A tyrosine in the loop between two helices is the most distinctive feature of this site: a ring that offers both a broad greasy face and a polar hydroxyl. It belongs to the prophage CP4-57 regulatory protein (AlpA) from Vibrionaceae, a member of a family of small DNA-binding regulators, and the sequence shown may be one domain of the protein. The binder is a nanobody, a single antibody domain that reaches its target mainly through three loops, CDR1, CDR2 and CDR3. Every structure and every binding effect described here is a computed prediction, not a laboratory measurement.

Target, AlpA: MFLSSPQSSLLRSAQAASVLGVSKATLYKHIQMGILPASIKMGPGSVAWLESELDAVISARIAGYSESDIKELVSQITAQRKLSFKEAK

Starting nanobody: EVQLVESGGGLVQAGGSLRLSCAASGSTSGFLEIGWYRQAPGKQRVVVASIFGNGYTLYSNSVKGRFTISRDNAKNTVYLQMNSLKPEDTAVYYCWLLLRDGTDYWGQGTQVTVSS

Predicted structure:
Amino acid sequence: MFLSSPQSSLLRSAQAASVLGVSKATLYKHIQMGILPASIKMGPGSVAWLESELDAVISARIAGYSESDIKELVSQITAQRKLSFKEAK
Amino acid sequence: EVQLVESGGGLVQAGGSLRLSCAASGSTSGFLEIGWYRQAPGKQRVVVASIFGNGYTLYSNSVKGRFTISRDNAKNTVYLQMNSLKPEDTAVYYCWLLLRDGTDYWGQGTQVTVSS
Repeated sequence: MFLSSPQSSLLRSAQAASVLGVSKATLYKHIQMGILPASIKMGPGSVAWLESELDAVISARIAGYSESDIKELVSQITAQRKLSFKEAK
Repeated sequence: EVQLVESGGGLVQAGGSLRLSCAASGSTSGFLEIGWYRQAPGKQRVVVASIFGNGYTLYSNSVKGRFTISRDNAKNTVYLQMNSLKPEDTAVYYCWLLLRDGTDYWGQGTQVTVSS
């Protein structure tokens, strides 16, 4: 397996909720709980989610990590966003 | 089609170290997660450590600070460095790969036995 993952799509709230299999209300509730990454501001009144960040959380849930582990993953993901934008591209 | 081959298991004294390898072969367009699970006798298979497609790593509580997962892209190989081993780390260790399309693969497993 070669392990590069060079690109991530930007998703709007409806797309993000769909990828996660939840309602928009649940998406925002889970962000508030710290188990999903918060949106990125794209401009006035405009927000998006990185597909790669949502994918990481989904796959951690599939792998069976605890809620506290997932909160830790989310915290690290959001803290690294500035570095991720620089390196992703 | 992907094949995963684990190696590096064996018998080791408590406090010792081992390094497991998982060599991946075949073609892959991208992955969501690659990592290690373990199954002790009579227990369920549980996650140990993972690398995600975005490069992040995560560890179960029982191994944090003792185990380190890493990869070598040139060799298409993932490693698990296991330090400060305890008898409760005794298990069959499996490599697991999850692709973006939902397909997953398991290796055949490698036995790790930690004697007191």

Numbering simply counts along each chain as shown, so it does not follow an antibody numbering scheme. The tyrosine is target Y65. On one side of it lies a helix that presents E51, D55, A56, S59, A60, I62 and A63; on the other, a helix that presents D69, E72, L73, Q76, I77 and Q80. The loose start of the target chain, M1 to S4, adds a third, smaller patch. In the starting model, the nanobody's CDR2 lies along both helices and Y65, CDR1 reaches the chain start and the first helix, and CDR3 covers S59, I62 and A63. This starting design is the first incumbent, and each variant is judged against the incumbent of its moment.

The first variant is S50V, in CDR2. Binder S50 sits directly against target Y65, with one hydrogen bond from its backbone and another from its side chain. Valine is similar in size but has no hydroxyl. The variant ranks far worse, and the incumbent stays. The prediction no longer settles on a trustworthy placement, so there are no new contacts to read; the loss of a polar side chain beside a tyrosine is a plausible cause.

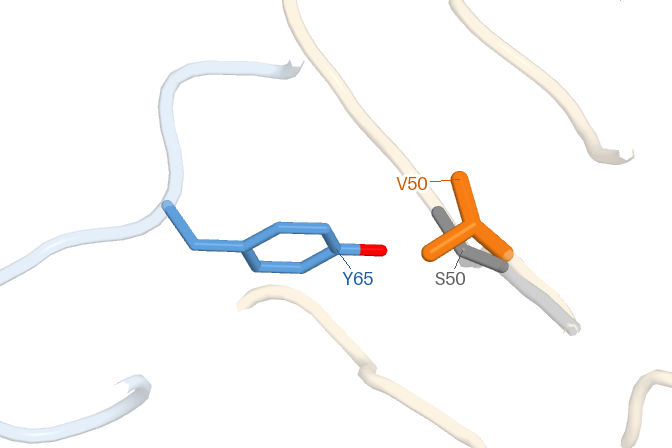
S50V laid onto the earlier design's pose beside target Y65, with the old side chain in gray, the new one in orange and the target in blue. In every panel, a dashed line is a polar contact in that particular model; the text goes by what most predictions agree on, which may be fewer bonds.

Next comes R100K, in CDR3. Binder R100 forms salt bridges with target E51 and D55, and lysine keeps the positive charge on a different side chain. The variant ranks level with the incumbent, which is retained. In the model K100 leaves both acids and only grazes P6, so the salt bridges seem to contribute little to the predicted affinity.

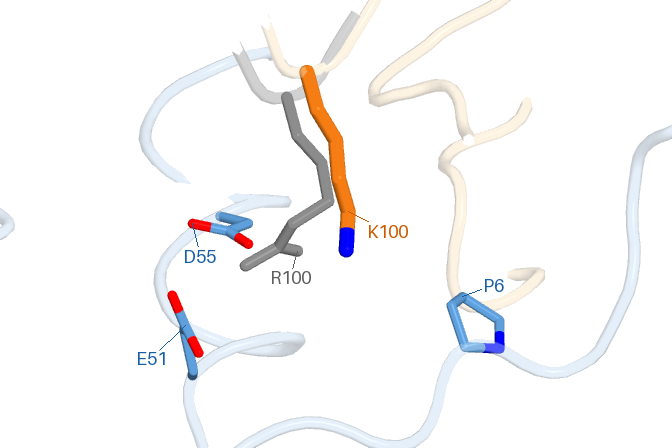
R100K in CDR3, shown with target P6, E51 and D55.

The replacement F31Y is in CDR1, where binder F31 rests against target M1 and L3. Tyrosine keeps the aromatic ring and adds a hydroxyl. There is no real change in rank, and F31 remains. Y31 now lies against F2 instead, while N73 and V78 of the binder pick up L3 and F2. One aromatic ring has replaced another against a greasy patch, which may be why little changes.

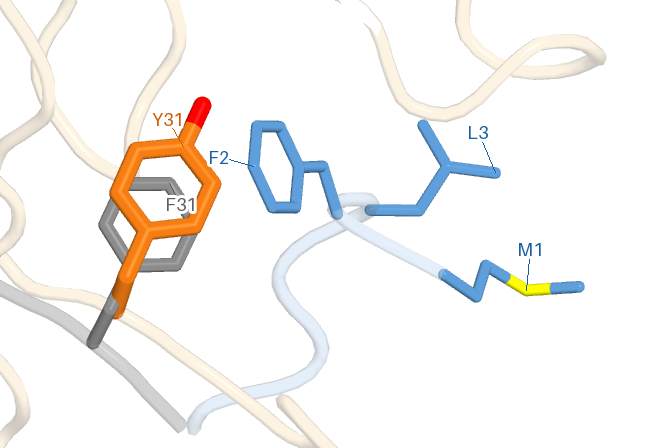
F31Y in CDR1, shown with target M1, F2 and L3.

In N54Q, a CDR2 asparagine becomes a glutamine, the same amide on a side chain one carbon longer. Binder N54 makes only slight contact with target S52, E53 and A56. This variant ranks better and becomes the new incumbent. Q54 settles more firmly against S52, and the neighboring binder Y56 gains contact with A56. The extra length probably helps the amide reach the helix, though the contribution of Y56 cannot be separated from it.

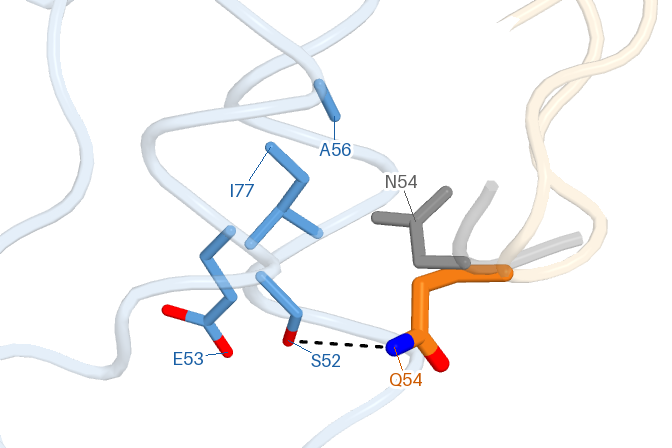
N54Q in CDR2, shown with target S52, E53, A56 and I77.

Position 50 returns with S50N. In the new incumbent, S50 still makes both of its hydrogen bonds to target Y65. Asparagine is polar too, but bulkier. The variant ranks worse and is not carried forward. N50 keeps the backbone hydrogen bond and the contact with Y65 but loses the side-chain hydrogen bond; elsewhere, binder E33 loses its hydrogen bond to S59 and V47 its contact with A63. Polarity alone does not seem to suffice here, and the added bulk may disturb the surroundings.

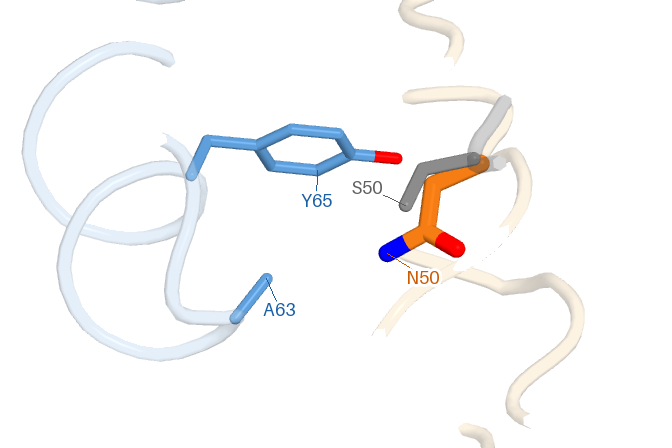
S50N in CDR2, shown with target A63 and Y65.

T57Q also falls in CDR2. Binder T57 meets the second helix through its backbone, which hydrogen-bonds to target Q76; glutamine brings a longer polar side chain. The variant ranks about the same, so T57 stays. Q57 makes the same backbone hydrogen bond, and a contact made by the backbone is one that a change of side chain can easily leave intact.

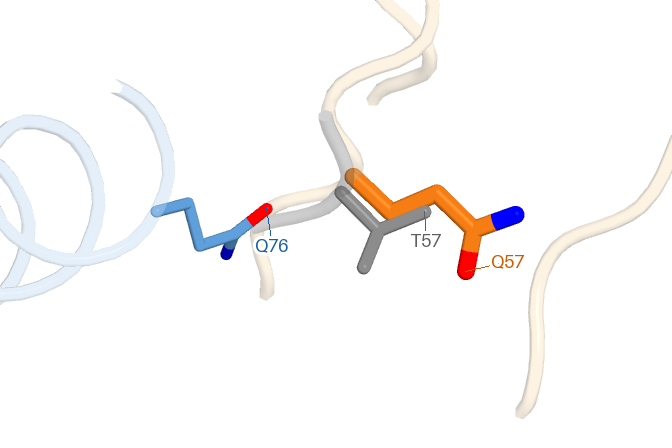
T57Q in CDR2, shown with target Q76.

S50V is now tried again, this time in the incumbent that carries Q54. S50 has the same contacts with target Y65 as before. The replacement is expected to reduce affinity, and it is set aside. This time the model does place V50 against Y65, but both of the hydrogen bonds made by residue 50 are gone. Binder E33 gains contact and a hydrogen bond with Y65, and Q54 gains A56, while Y37 loses A63 and L32 loses D55. The likely cost is that valine can touch the tyrosine but has no side-chain group to hydrogen-bond with it.

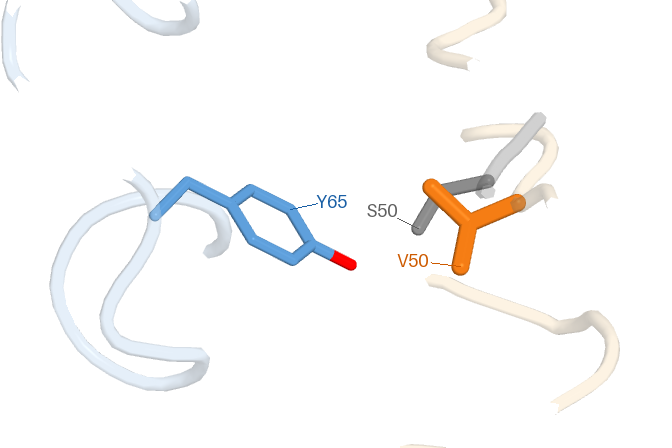
S50V in the Q54-bearing design, shown with target Y65.

R100K is repeated in the same incumbent, where binder R100 is modeled in a salt bridge with target D55 alone. The two designs rank about equal, and arginine is kept. K100 makes only slight contact with D55. As before, weakening this charged contact in the model has no visible effect on the ranking.

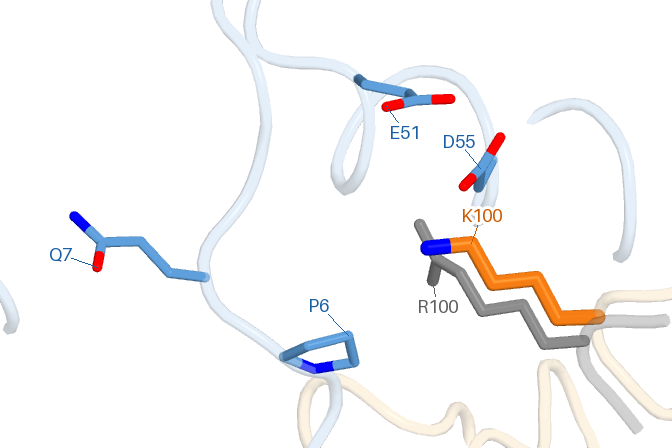
R100K in the Q54-bearing design, shown with target P6, Q7, E51 and D55.

F52V shrinks a large aromatic residue at the heart of CDR2. Binder F52 spans both helices, touching target A56, S59 and A60 on one and L73 on the other. The variant ranks lower, and F52 stays. V52 keeps only L73. Binder L58 gains A60 but loses E72, and E33 loses its hydrogen bond to S59. Valine is greasy enough for this place but probably too small to fill the space between the helices.

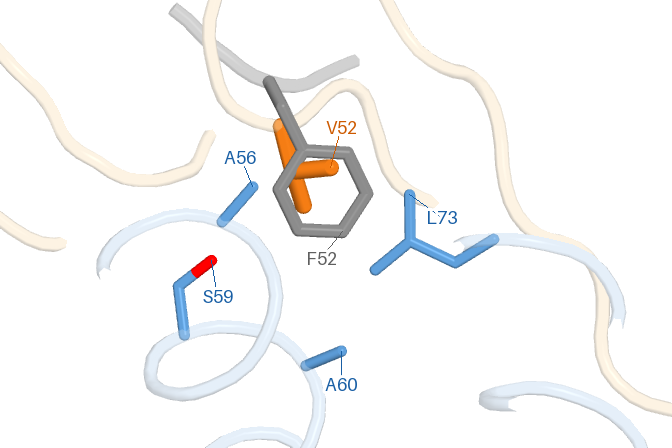
F52V in CDR2, shown with target A56, S59, A60 and L73.

G53V gives a side chain to a position that has none to speak of. Binder G53 lies in CDR2 near the start of the target chain and has no steady contact in the incumbent. The variant ranks higher and becomes the incumbent, now carrying V53 and Q54. V53 rests against target S4, while binder L32 loses its contact with D55. A small greasy side chain covering a previously untouched spot is a reasonable explanation, though one new contact is modest evidence.

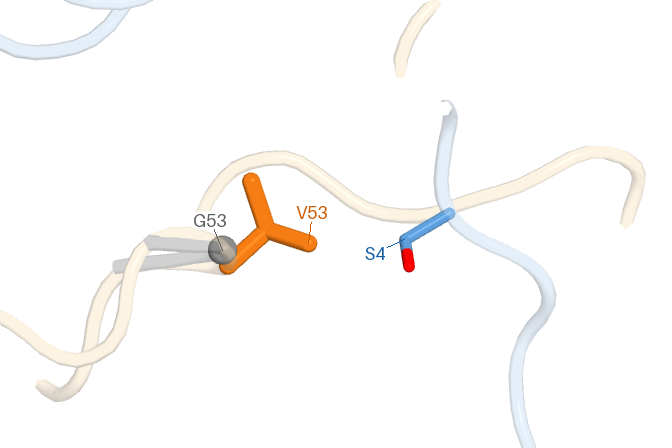
G53V in CDR2, shown with target S4.

S29T, in CDR1, adds one methyl group. Binder S29 makes only passing contact with target L3. The outcome is a near tie, so serine remains. T29 does make a firmer contact with L3, yet this brings no predicted benefit; the chain start may be too loosely held for a small added contact to count.

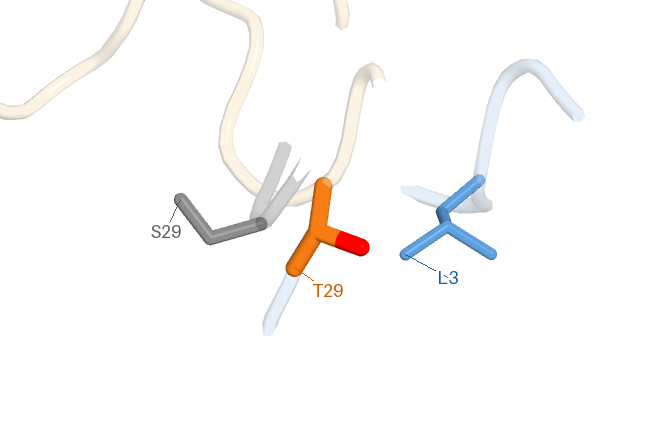
S29T in CDR1, shown with target L3.

Y56E replaces a CDR2 aromatic with an acid. Binder Y56 lies along the second helix against target L73, Q76, I77 and Q80, and also touches A56 on the first. The variant ranks far worse and is dropped. The model finds no dependable placement for the complex, so no new contacts can be described. Putting a charged, much smaller side chain where a broad ring met L73 and I77 is the probable fault.

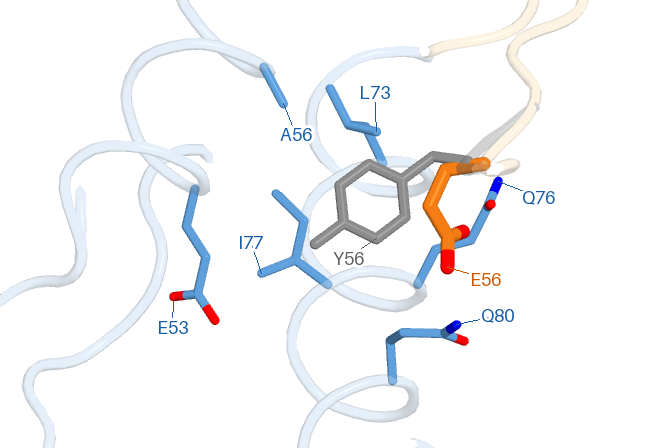
Y56E laid onto the earlier design's pose, shown with target E53, A56, L73, Q76, I77 and Q80.

L98Y moves to CDR3, where binder L98 covers target S59 and I62 on the first helix. Tyrosine is larger and aromatic, with a hydroxyl at its tip. The replacement is expected to enhance affinity, and Y98 joins V53 and Q54 in the new incumbent. Y98 touches the same two residues. Around it, binder L32 regains D55, E33 hydrogen-bonds to the backbone of A60, and the backbone of Q54 hydrogen-bonds to Q80; against that, F52 loses S59 and L58 loses D69. A larger ring may cover the S59 and I62 surface better, but the changes elsewhere could matter just as much.

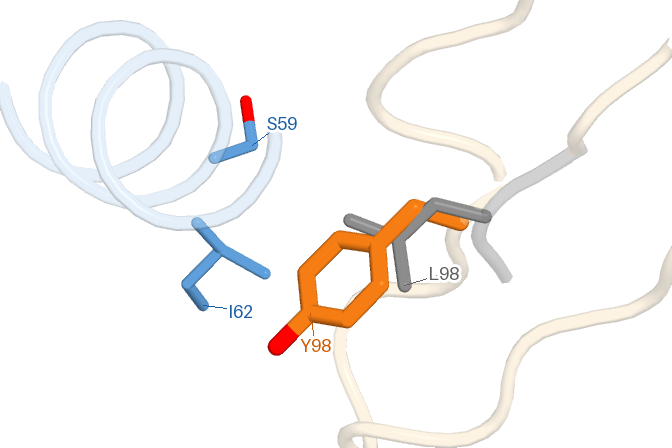
L98Y in CDR3, shown with target S59 and I62.

L58H is in CDR2. Binder L58 hydrogen-bonds to target Y65 through its backbone, and its side chain lies against Y65, E72 and L73. Histidine is a polar ring of moderate size. The variant ranks far worse, and leucine is kept. H58 still touches Y65 and gains D69, but it loses the backbone hydrogen bond as well as E72 and L73. The disturbance spreads: E33 gives up the A60 backbone for Y65, Y37 and V47 both lose A63, F52 moves onto Y65, and K64 forms a salt bridge with E72. A polar ring is probably a poor substitute for a greasy side chain against L73.

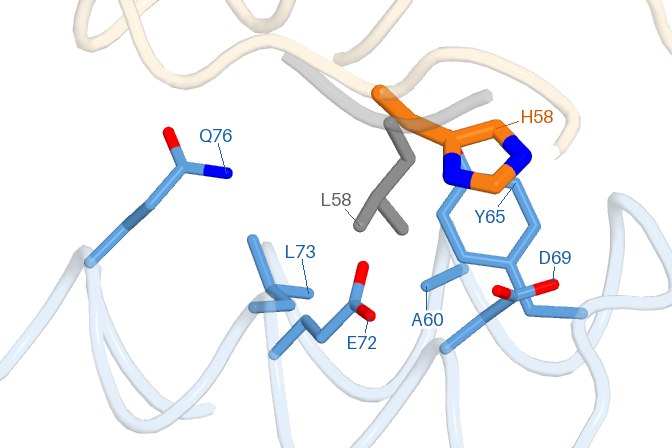
L58H in CDR2, shown with target A60, Y65, D69, E72, L73 and Q76.

T28M, in CDR1, offers a longer, greasier side chain to the start of the target chain. Binder T28 rests against target F2. The variant is rated on a par with the incumbent, so T28 stays. M28 touches F2 as well, and R100 gains contact with E51. The larger side chain reaches no additional target residue, which fits the flat result.

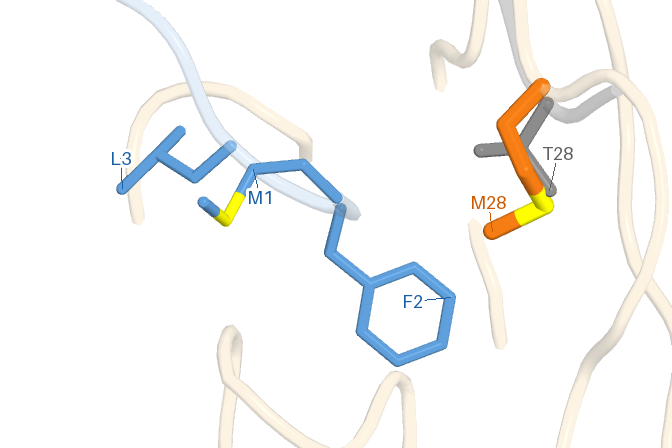
T28M in CDR1, shown with target M1, F2 and L3.

S50D tests an acid at position 50. Binder S50 still makes its two hydrogen bonds to target Y65, and aspartate could in principle do the same while adding a negative charge. The variant ranks far worse, and serine remains. D50 keeps every contact S50 made with Y65; elsewhere, E33 loses its hydrogen bond to the backbone of A60 and N73 gains F2. The contacts at position 50 therefore do not explain so large a drop. The cost of burying a charge is a possible reason, no more than that.

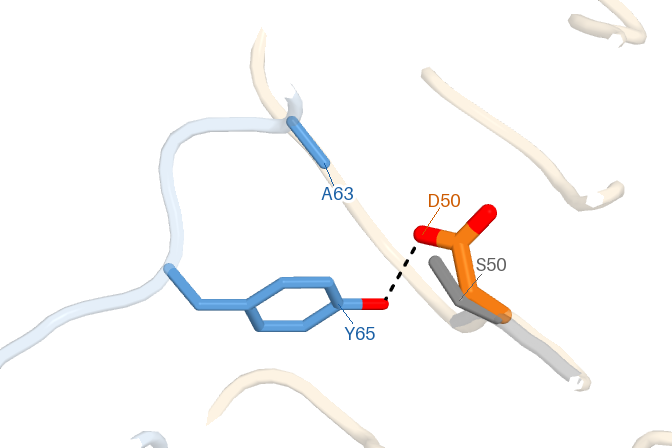
S50D in CDR2, shown with target A63 and Y65.

F31R puts a long, positively charged side chain into CDR1. In the incumbent, binder F31 lies against target F2. The variant ranks neither clearly better nor clearly worse, and F31 is kept. R31 has no steady contact with the target, and binder I34 and V78 lose F2 as well. That so much contact can vanish without a predicted penalty suggests that this patch adds little to the ranking.

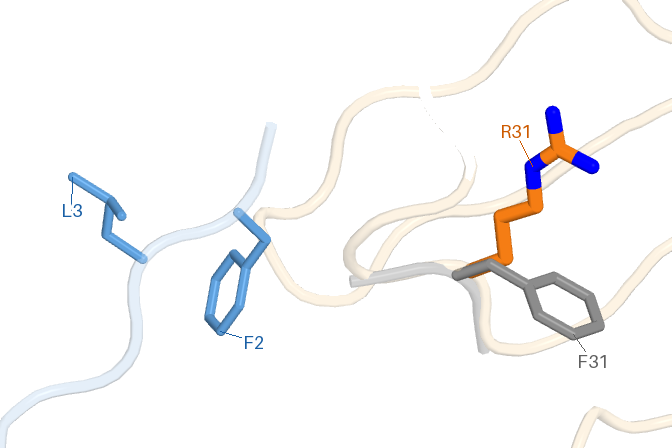
F31R in CDR1, shown with target F2 and L3.

R100K comes up once more, now beside Y98, with binder R100 again in salt bridges with target E51 and D55. The variant holds the same rank, and R100 stays. Here K100 keeps both salt bridges and also rests against D55. Lysine has now been modeled with and without those bridges, and the ranking is the same each time.

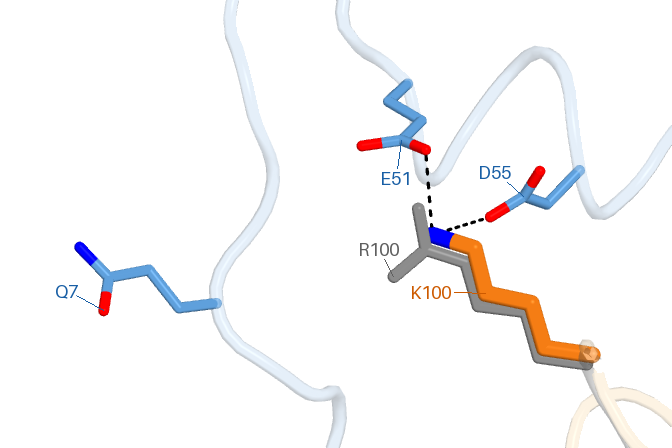
R100K in the Y98-bearing design, shown with target Q7, E51 and D55.

The best design overall is therefore the incumbent carrying G53V/N54Q/L98Y, and it ranks far better than the starting nanobody. Its interface is modeled with confidence.

Final nanobody: EVQLVESGGGLVQAGGSLRLSCAASGSTSGFLEIGWYRQAPGKQRVVVASIFVQGYTLYSNSVKGRFTISRDNAKNTVYLQMNSLKPEDTAVYYCWLYLRDGTDYWGQGTQVTVSS

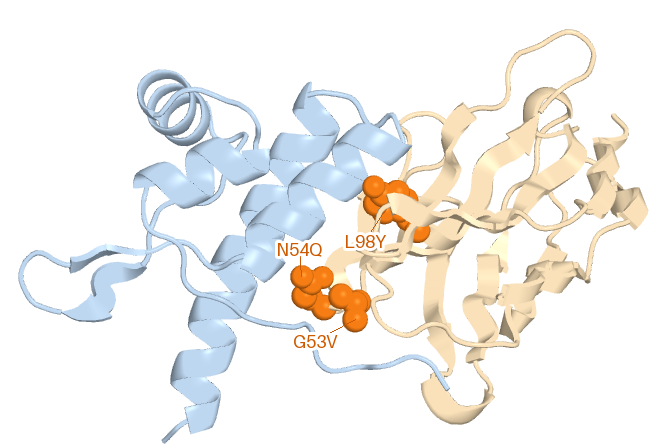
The whole final complex, with the target in pale blue, the binder in pale orange and the side chains that differ from the start as orange spheres.

What this target wants, as far as the predictions go, is a CDR2 fitted closely around Y65 and between the two helices. Position 50 favors a small side chain that can hydrogen-bond to Y65: valine, asparagine and aspartate all rank lower, and aspartate does so even with its contacts intact, so contact alone is no guarantee. Position 52 favors a large aromatic that reaches both helices, since valine falls short. Position 56 favors its broad tyrosine against L73, Q76, I77 and Q80, and position 58 a greasy leucine against Y65 and L73; an acid at the first and a histidine at the second are both strongly disfavored.

Around that core there is room for gains. The predictions favor a small greasy residue at 53, near S4, and at 54 an amide long enough to reach the first helix. In CDR3, tyrosine at 98 is favored over leucine against S59 and I62, although contacts shifted elsewhere in the same model, so the cause is less certain.

Other positions are forgiving. At 28, 29 and 31, which face the loose start of the target chain, the replacements tried make no clear difference, even when contact is lost. At 57 the backbone hydrogen bond to Q76 survives a new side chain. At 100 either arginine or lysine serves, but both are positively charged, so nothing here shows that the charge itself can be dropped. Binder E33, Y37, V47, K64 and W96 also meet the target in the final model, with E33 hydrogen-bonding to S59 and the backbone of A60, and K64 in a salt bridge with D69. None of them was varied, so their importance remains an inference from contacts. The main things to avoid are acids at 50 and 56, the loss of side-chain hydrogen bonding at 50, and side chains at 52 or 58 that are too small or too polar for the greasy ground between the helices.